# Mutating a nanobody against a lipocalin-like protein

A lone tryptophan, set in a helix amid arginine-bearing strands and an acidic loop, marked the site addressed by this nanobody. The target was a lipocalin-like domain-containing protein from Roseiarcaceae bacterium H3SJ34-1. Every structure and every effect on binding described here was computed, not measured.

Target sequence: MGQDSSLRARFYGTWKLIGVDRMDPASGDKLGAGAVQTGFICYTDESRVMVLICRQEPDGSEPVFTSYAGSWHIEGDAVIHTVEMATRKPWVGTRQVRHFTFEGNRLILTPPTSHDFNHNKITQRSLTWEKVSQAR

Starting nanobody: QVQLVESGGGLVQAGGSLRLSCAASGSISDLYELGWYRQAPGKQREVVATSRSGGSINYADSVKGRFTISRDNDKNTVDLQMNNLKPEDTADYYCRAADLPDPDFPTYYWGQGTQVTVSS

Folding the sequences together gives this model.
């Protein structure tokens, strides 16, 4: 199963994080405001991916930066980030699965659901990315 | 998964000292961040002091020079020594552990809190 070269090309470039939606996957209810998140993701035609996300909690704590780099490829309706370098050692060597949807100049990436141990609750996140305008 | 239990709160006169202790159910040496937070009545919870895995320690400006955060990996405790207490330090104090098992979603563990009251 080869990669669709026209689909791959839709990923190329630098994308800015413009929104994060959190929801209860069982009920579909949107969850309230949390940390402010900003970030960039870059996909290259050499199959390189680079991610930087800054999370700022509203409690005055120092920002948390999460970053990784590695390779990427498409598997069906998901983009796979294979992590080679990261700010946290346990992420190295992992496959970060992101289901994707394109909407105009926006890319919606949906990671797997996650467990909120403090509330014993599964949450779903969708990250909305917008391509950075390029100079002519 | 980590469980946290705070102790050491109480009533103290202004200018006095208290030592808060946070006992963890497992090893704290590998967690991304350990910290103390506080919440006064009618206010948002705010950071007091944090200790990150790379050795970085940060204090809120309002407590700098008066409070000291410390770890004991053998006892699995993180303590907050509070000196020269002021009435403005009156709050519920919470221990928090943070881990980053997932690049997209940090995991936070909170204690249930201990009350500190500083009388004038």
């Amino acid at each position: 199963m080869g990669q669709d070269s026209s689909l791959r090309a839709r990923f190329y470039g630098t994308w800015k994080l413009i929104g994060v939606d959190r929801m209860d996957p069982a009920s579909g209810d949107k969850l309230g405001a949390g940390a402010v998140q900003t970030g960039f993701i870059c996909y290259t035609d050499e199959s390189r991916v680079m991610v930087l996300i800054c999370r700022q909690e509203p409690d005055g704590s120092e920002p948390v930066f999460t970053s990784y780099a590695g390779s990427w490829h498409i598997e069906g309706d998901a983009v796979i980030h294979t992590v080679e370098m990261a700010t946290r050692k346990p992420w190295v060597g992992t496959r970060q699965v992101r289901h994707f949807t394109f909407e105009g100049n926006r890319l919606i990436l949906t990671p797997p659901t996650s467990h909120d141990f403090n509330h014993n609750k599964i949450t779903q996140r969708s990250l909305t990315w917008e391509k950075v305008s390029q100079a002519r | 998964q980590v469980q946290l239990v705070e102790s050491g709160g109480g009533l103290v006169q202004a200018g006095g000292s208290l030592r808060l202790s946070c006992a963890a159910s497992g090893s704290i040496s590998d967690l991304y961040e350990l910290g103390w937070y506080r919440q006064a009545p009618g206010k948002q919870r705010e950071v007091v002091a944090t200790s990150r895995s790379g050795g970085s320690i940060n204090y809120a400006d309002s407590v700098k020079g008066r409070f000291t955060i410390s770890r004991d990996n053998d006892k699995n405790t993180v303590d907050l020594q509070m000196n020269n207490l002021k009435p403005e330090d009156t709050a519920d104090y919470y221990c928090r552990a943070a881990d980053l098992p997932d690049p997209d979603f940090p995991t936070y563990y909170w204690g249930q809190g201990t009350q500190v009251t500083v009388s004038s």

Numbering runs sequentially along each chain and follows no antibody scheme. In the starting model, the binder's CDR3 lay against that tryptophan, Trp91, and the target's Arg55, Arg88, Arg98 and Arg125. CDR2 and part of the framework met the target's acidic loop around Asp59 and Glu62. Each variant was compared with its parent, the best design at that point.

## Leu100His

The predicted consequence of Leu100His for complex formation was a large loss. In CDR3, the leucine had rested against the target's Arg88 and Trp91, with a backbone hydrogen bond to the latter. The variant could not be placed reliably, perhaps because polar histidine was a poor substitute for a hydrophobic side chain.

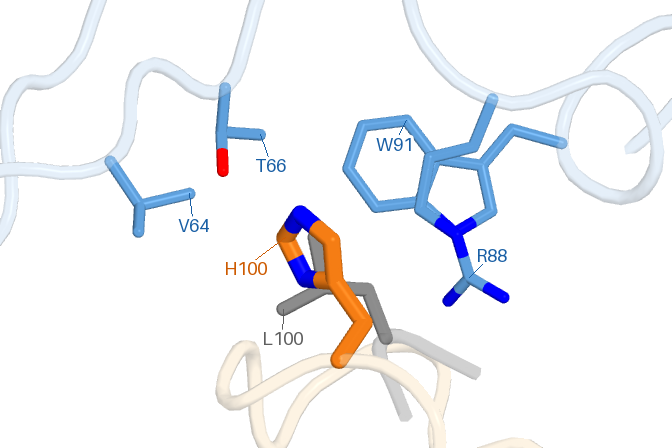
Leu100His near the target's Arg88 and Trp91, with the old side chain gray, the new one orange and target residues blue. Dashes in these pictures mark polar contacts in a single prediction; some don't hold up in repeat predictions, and the text doesn't count them.

## Asp102Asn

For binding to the target, Asp102Asn was predicted to be beneficial, and it was carried forward. This CDR3 residue only grazed the target's Trp91 before, and Trp91 and Gln96 afterward. Elsewhere, target Arg88 exchanged a salt bridge with binder Asp99 for a hydrogen bond with binder Ser53. Removing a charge may have resettled the loop, but the residue's own contacts did not explain the gain.

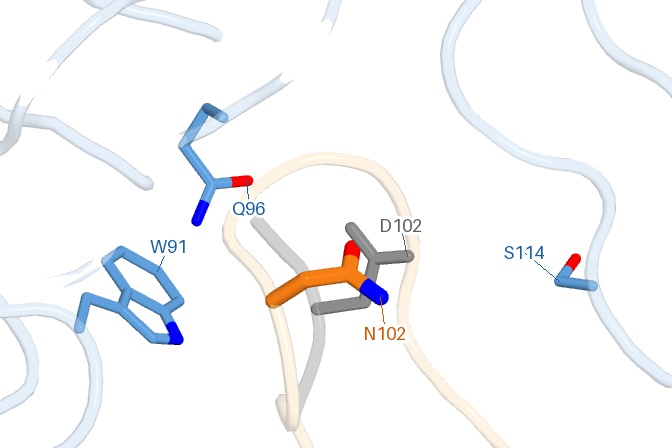
Asp102Asn with the target's Trp91, Gln96 and Ser114.

## Tyr32Phe

With Tyr32Phe applied, modelled binding was roughly maintained, and the parent was retained. Either ring at this CDR1 position lay against the target's Val64 and Arg88, suggesting that the tyrosine hydroxyl contributed little.

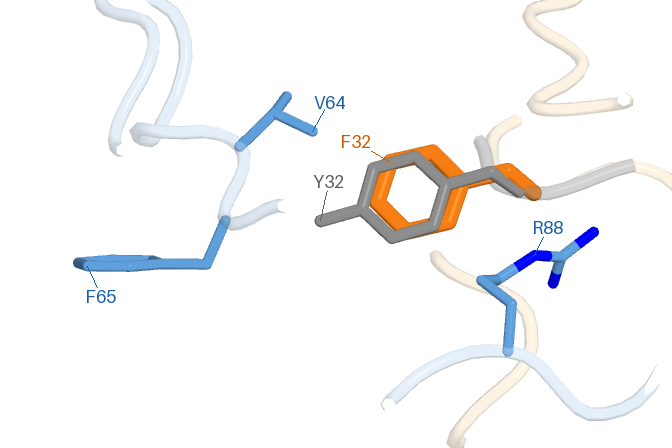
Tyr32Phe beside the target's Val64, Phe65 and Arg88.

## Pro103Glu

Against the target, the Pro103Glu variant was predicted to perform far worse than the parent. The CDR3 proline had nestled among the target's Tyr68, Trp91 and Gln96, with a backbone hydrogen bond to Arg55. No dependable binding arrangement emerged for glutamate, which probably loosened the loop and brought a charge to an aromatic pocket.

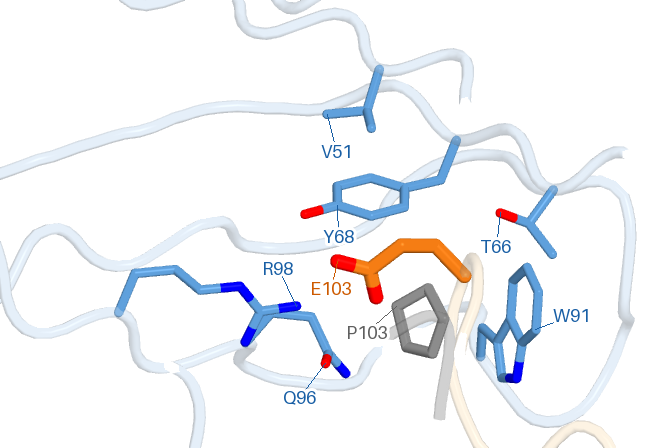
Pro103Glu laid onto the parent's pose, near the target's Tyr68, Trp91 and Gln96.

## Arg52Lys

The calculation placed Arg52Lys far below the parent. From CDR2, arginine had leaned on the target's Glu62 and hydrogen-bonded to the backbone of Glu62 and Pro63. The variant's position on the target was uncertain. Lysine kept the charge, so the missing feature was probably arginine's flat guanidinium group, which can donate hydrogen bonds in several directions.

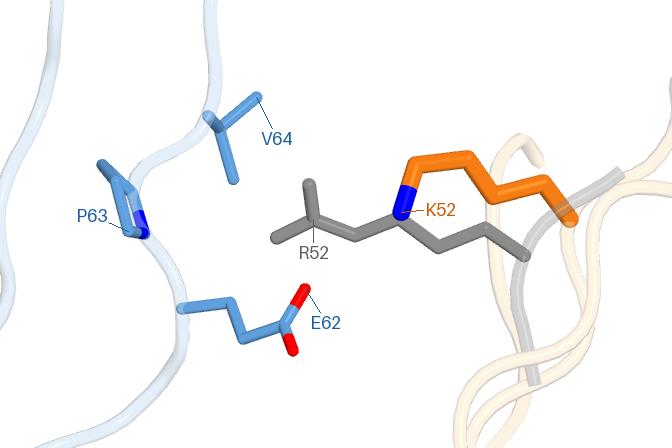
Arg52Lys with the target's Glu62, Pro63 and Val64.

## Pro103Ala/Phe105Thr

Predicted binding under Pro103Ala/Phe105Thr was severely impaired. Alanine still touched the target's Tyr68 and Trp91, but its backbone bonded to Gln96 instead of Arg55. Further along CDR3, phenylalanine had lain against target Arg125, whereas threonine met Pro112, Thr113 and Ser114. Binder Arg52 also lost its hydrogen bond to target Pro63. Losing either ring could have been responsible.

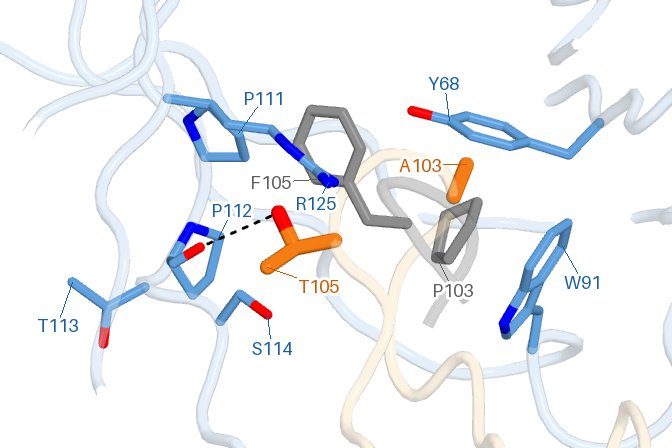
Pro103Ala/Phe105Thr among the target's Tyr68, Trp91, Pro112 and Arg125.

## Tyr32Glu

Tyr32Glu brought a large computed loss in complex formation. The ring that had covered the target's Val64 and Arg88 was gone, and no credible complex emerged. An acid might seem a natural partner for arginine, but it apparently could not replace aromatic packing here.

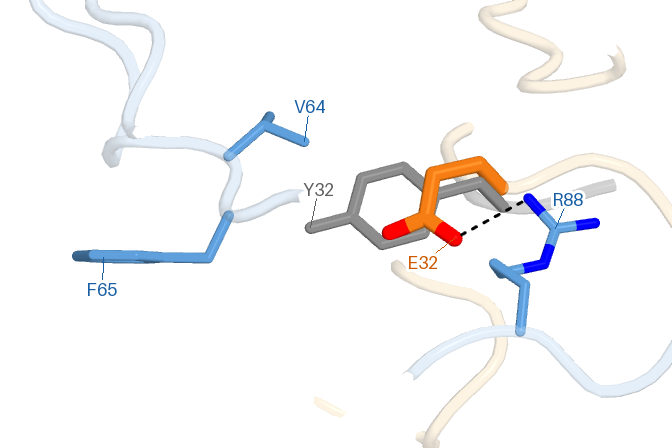
Tyr32Glu beside the target's Val64, Phe65 and Arg88.

## Tyr32Arg

For predicted binding, Tyr32Arg was strongly detrimental. This variant also lacked a trustworthy placement. Repulsion from the target's Arg88 was plausible, but since both charges fared badly while phenylalanine was tolerated, loss of the ring was the simpler explanation.

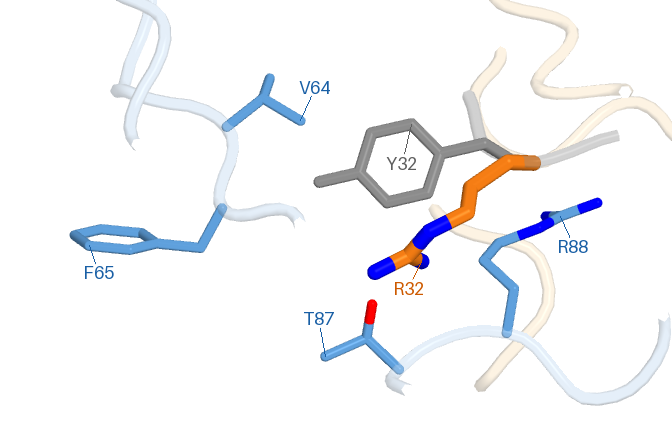
Tyr32Arg with the target's Val64, Thr87 and Arg88.

## Leu100Phe

With Leu100Phe applied, binding was predicted to be enhanced, and this variant became the parent. Phenylalanine kept the packing and backbone hydrogen bond with target Trp91 and touched Val64 in place of Arg88. The larger nonpolar ring probably fitted this patch better, even though binder Tyr108 lost its hydrogen bond to target Glu57.

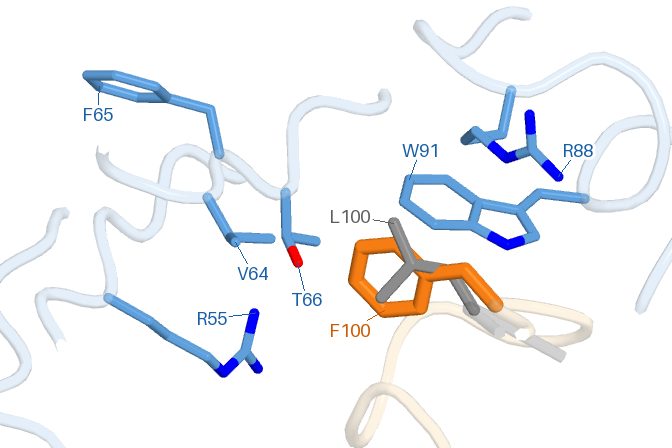
Leu100Phe among the target's Val64, Arg88 and Trp91.

## Tyr32Trp/Asn58Arg

In the model, the Tyr32Trp/Asn58Arg variant performed worse than the parent. Tryptophan preserved the contacts with target Val64 and Arg88. In CDR2, arginine touched target Glu62, as asparagine had, and added a salt bridge to it. These contacts did not account for the decline, and neither mutation could be blamed alone.

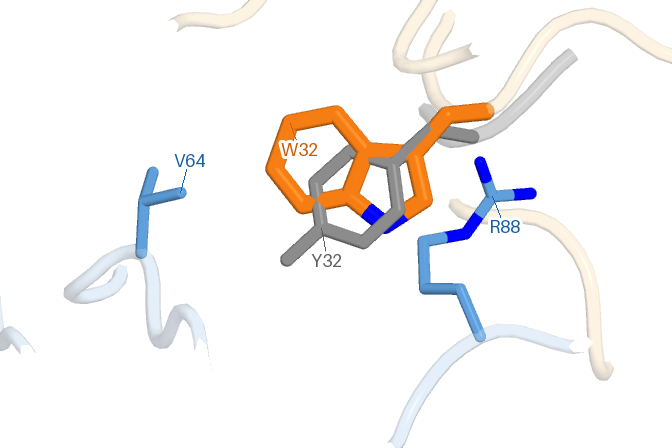
Tyr32Trp beside the target's Val64 and Arg88.

## Ile57Thr/Phe100Leu

The prediction put Ile57Thr/Phe100Leu below the parent. Neither residue at CDR2 position 57 made lasting contact with the target. The restored leucine touched target Arg88 instead of Val64, and among other shifts, binder Asp104 lost its backbone hydrogen bond to target Arg55. Undoing Leu100Phe was the likelier cause, although an indirect effect of Ile57Thr remained possible.

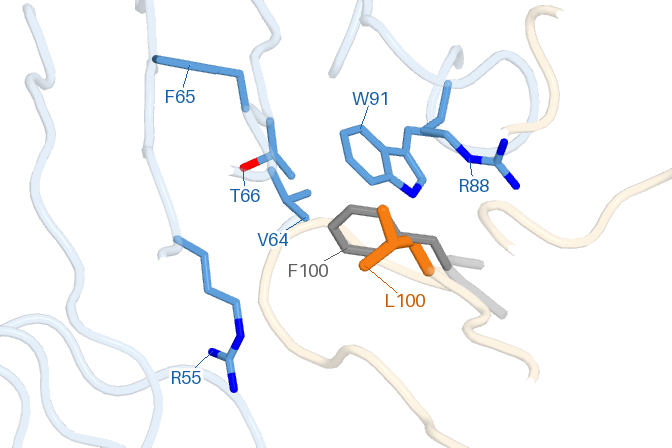
Phe100Leu among the target's Val64, Arg88 and Trp91.

## Pro103Glu on the Phe100 parent

Under Pro103Glu, computed binding was again badly impaired. In this parent, proline sat against the target's Tyr68, Trp91 and Gln96, with its backbone bonded to Thr66. The variant had no reliable placement, so the binder's Phe100 evidently did not make glutamate acceptable here.

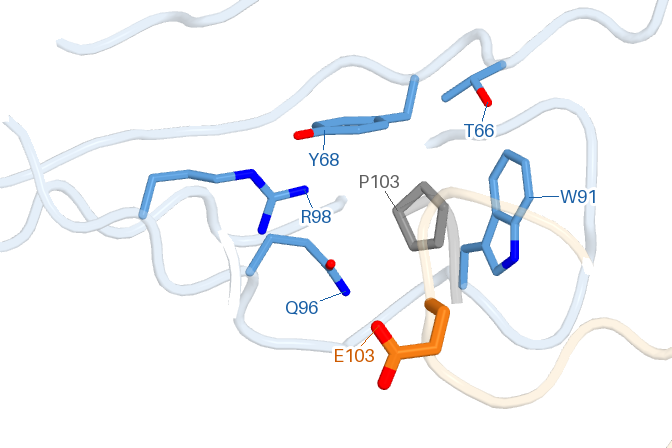
Pro103Glu laid onto the parent's pose, with the target's Thr66, Tyr68 and Trp91.

## Pro103Met

For complex formation, Pro103Met meant a large predicted loss. Methionine still reached the target's Tyr68, Trp91 and Gln96, but the backbone hydrogen bond to Thr66 disappeared. Contacts regained by binder Pro106 and Tyr108 did not compensate. Hydrophobicity alone seemed insufficient, pointing to proline's compact shape and constrained backbone.

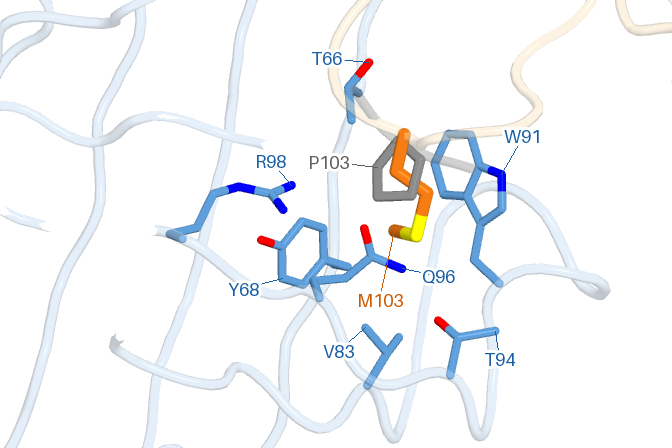
Pro103Met among the target's Thr66, Tyr68, Trp91 and Gln96.

## Asp104Glu

For binding, Asp104Glu was computed to be highly detrimental. This CDR3 acid kept its salt bridge with target Arg98, but its backbone hydrogen bond moved from Arg55 to Gln37, and it now touched the target's Ile53 and Leu127. The extra methylene probably forced the loop to shift in order to keep the charges paired.

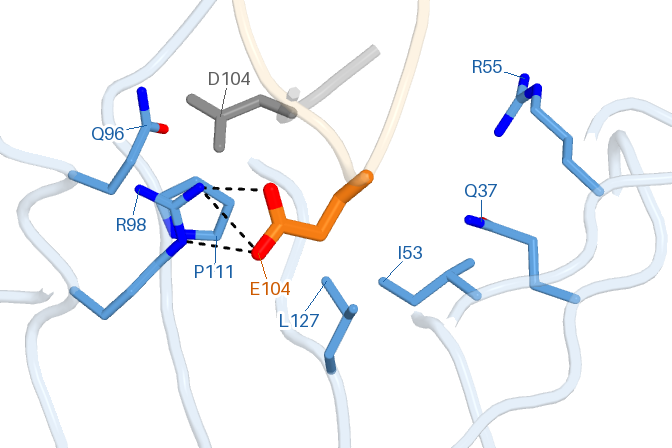
Asp104Glu with the target's Gln37, Ile53, Arg55, Arg98 and Leu127.

## Pro103Asn

With Pro103Asn in place, expected binding was sharply reduced. Proline's fit against the target's Tyr68, Trp91 and Gln96 gave way to an uncertain complex. Since asparagine is neutral, charge was unlikely to be the whole explanation for the glutamate results.

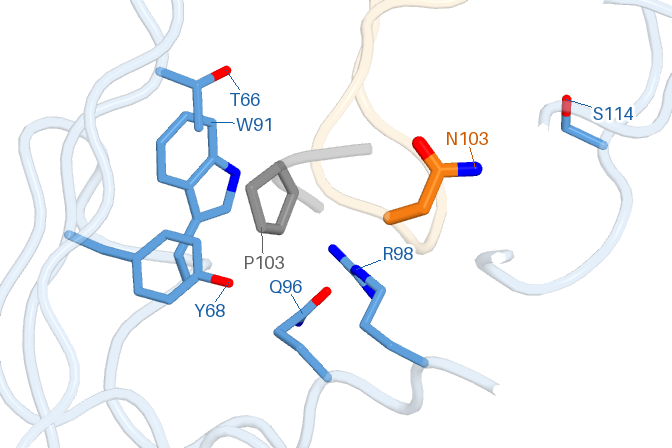
Pro103Asn laid onto the parent's pose, near the target's Tyr68, Trp91 and Gln96.

## Ser53Glu/Phe105Tyr

The Ser53Glu/Phe105Tyr variant was predicted to outperform the parent, and both mutations were kept. In CDR2, serine's hydrogen bond to target Arg88 became a salt bridge with added packing. Tyrosine lay against target Arg125 just as phenylalanine had. The new charge pair offered a plausible explanation, but neither mutation was tested alone.

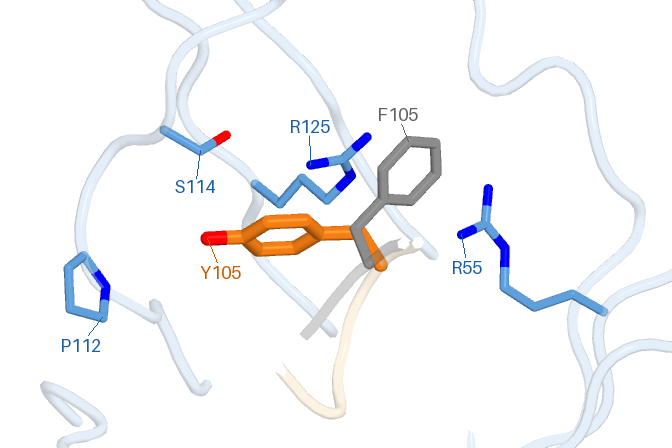
Phe105Tyr beside the target's Arg55, Pro112, Ser114 and Arg125.

## Phe100Leu/Asp104Glu

Modelling placed Phe100Leu/Asp104Glu far below the parent. Leucine gave up the contact with target Val64, while glutamate held target Arg98 and again reached Gln37 and Leu127. Binder Pro103 lost its contacts with target Thr66 and Gln96. Earlier variants suggested that both mutations were costly, though their shares here were unknown.

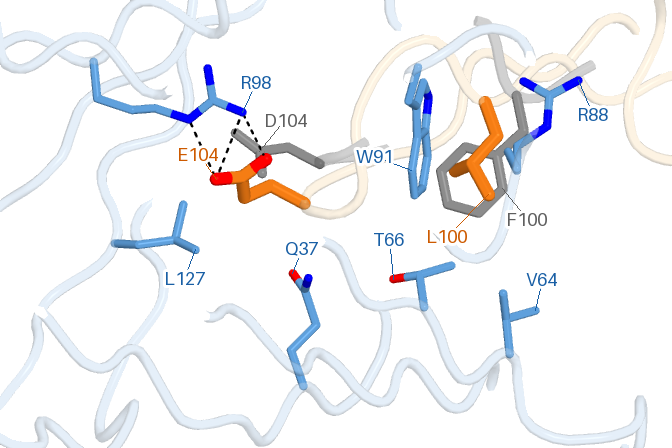
Phe100Leu/Asp104Glu among the target's Gln37, Val64, Trp91 and Arg98.

## Ser53Glu/Leu100Phe/Asp102Asn/Phe105Tyr

The best design overall carried Ser53Glu/Leu100Phe/Asp102Asn/Phe105Tyr. It was predicted to bind far better than the starting nanobody, and its interface was modelled with confidence.

Final nanobody: QVQLVESGGGLVQAGGSLRLSCAASGSISDLYELGWYRQAPGKQREVVATSREGGSINYADSVKGRFTISRDNDKNTVDLQMNNLKPEDTADYYCRAADFPNPDYPTYYWGQGTQVTVSS

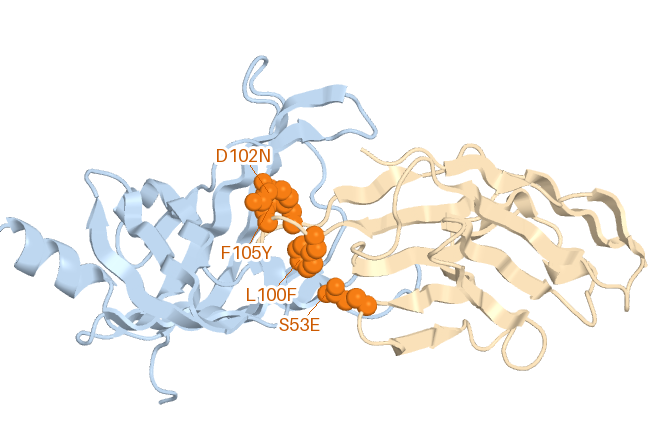
The whole final complex, with the target pale blue, the binder pale orange and side chains that differ from the start as orange spheres.

## What this target wanted from a binder

The predictions favored a CDR3 fitted closely around the target's Trp91. On the binder, that meant phenylalanine at 100, proline at 103 against target Tyr68 and Trp91, and the short acid aspartate at 104 for target Arg98. Asparagine was preferred to aspartate at 102, and the best design kept an aromatic ring at 105 against target Arg125.

Outside CDR3, they favored tyrosine or phenylalanine at binder position 32, over target Val64 and Arg88, and arginine at 52 for the backbone of the target's acidic loop. Glutamate at 53, facing target Arg88, was supported only together with tyrosine at 105.

The predictions argued against histidine at binder position 100, either charge at 32, and every tested replacement of Pro103. Even Arg52Lys and Asp104Glu carried large predicted penalties, suggesting that at these positions a matching charge also needed the appropriate length and shape.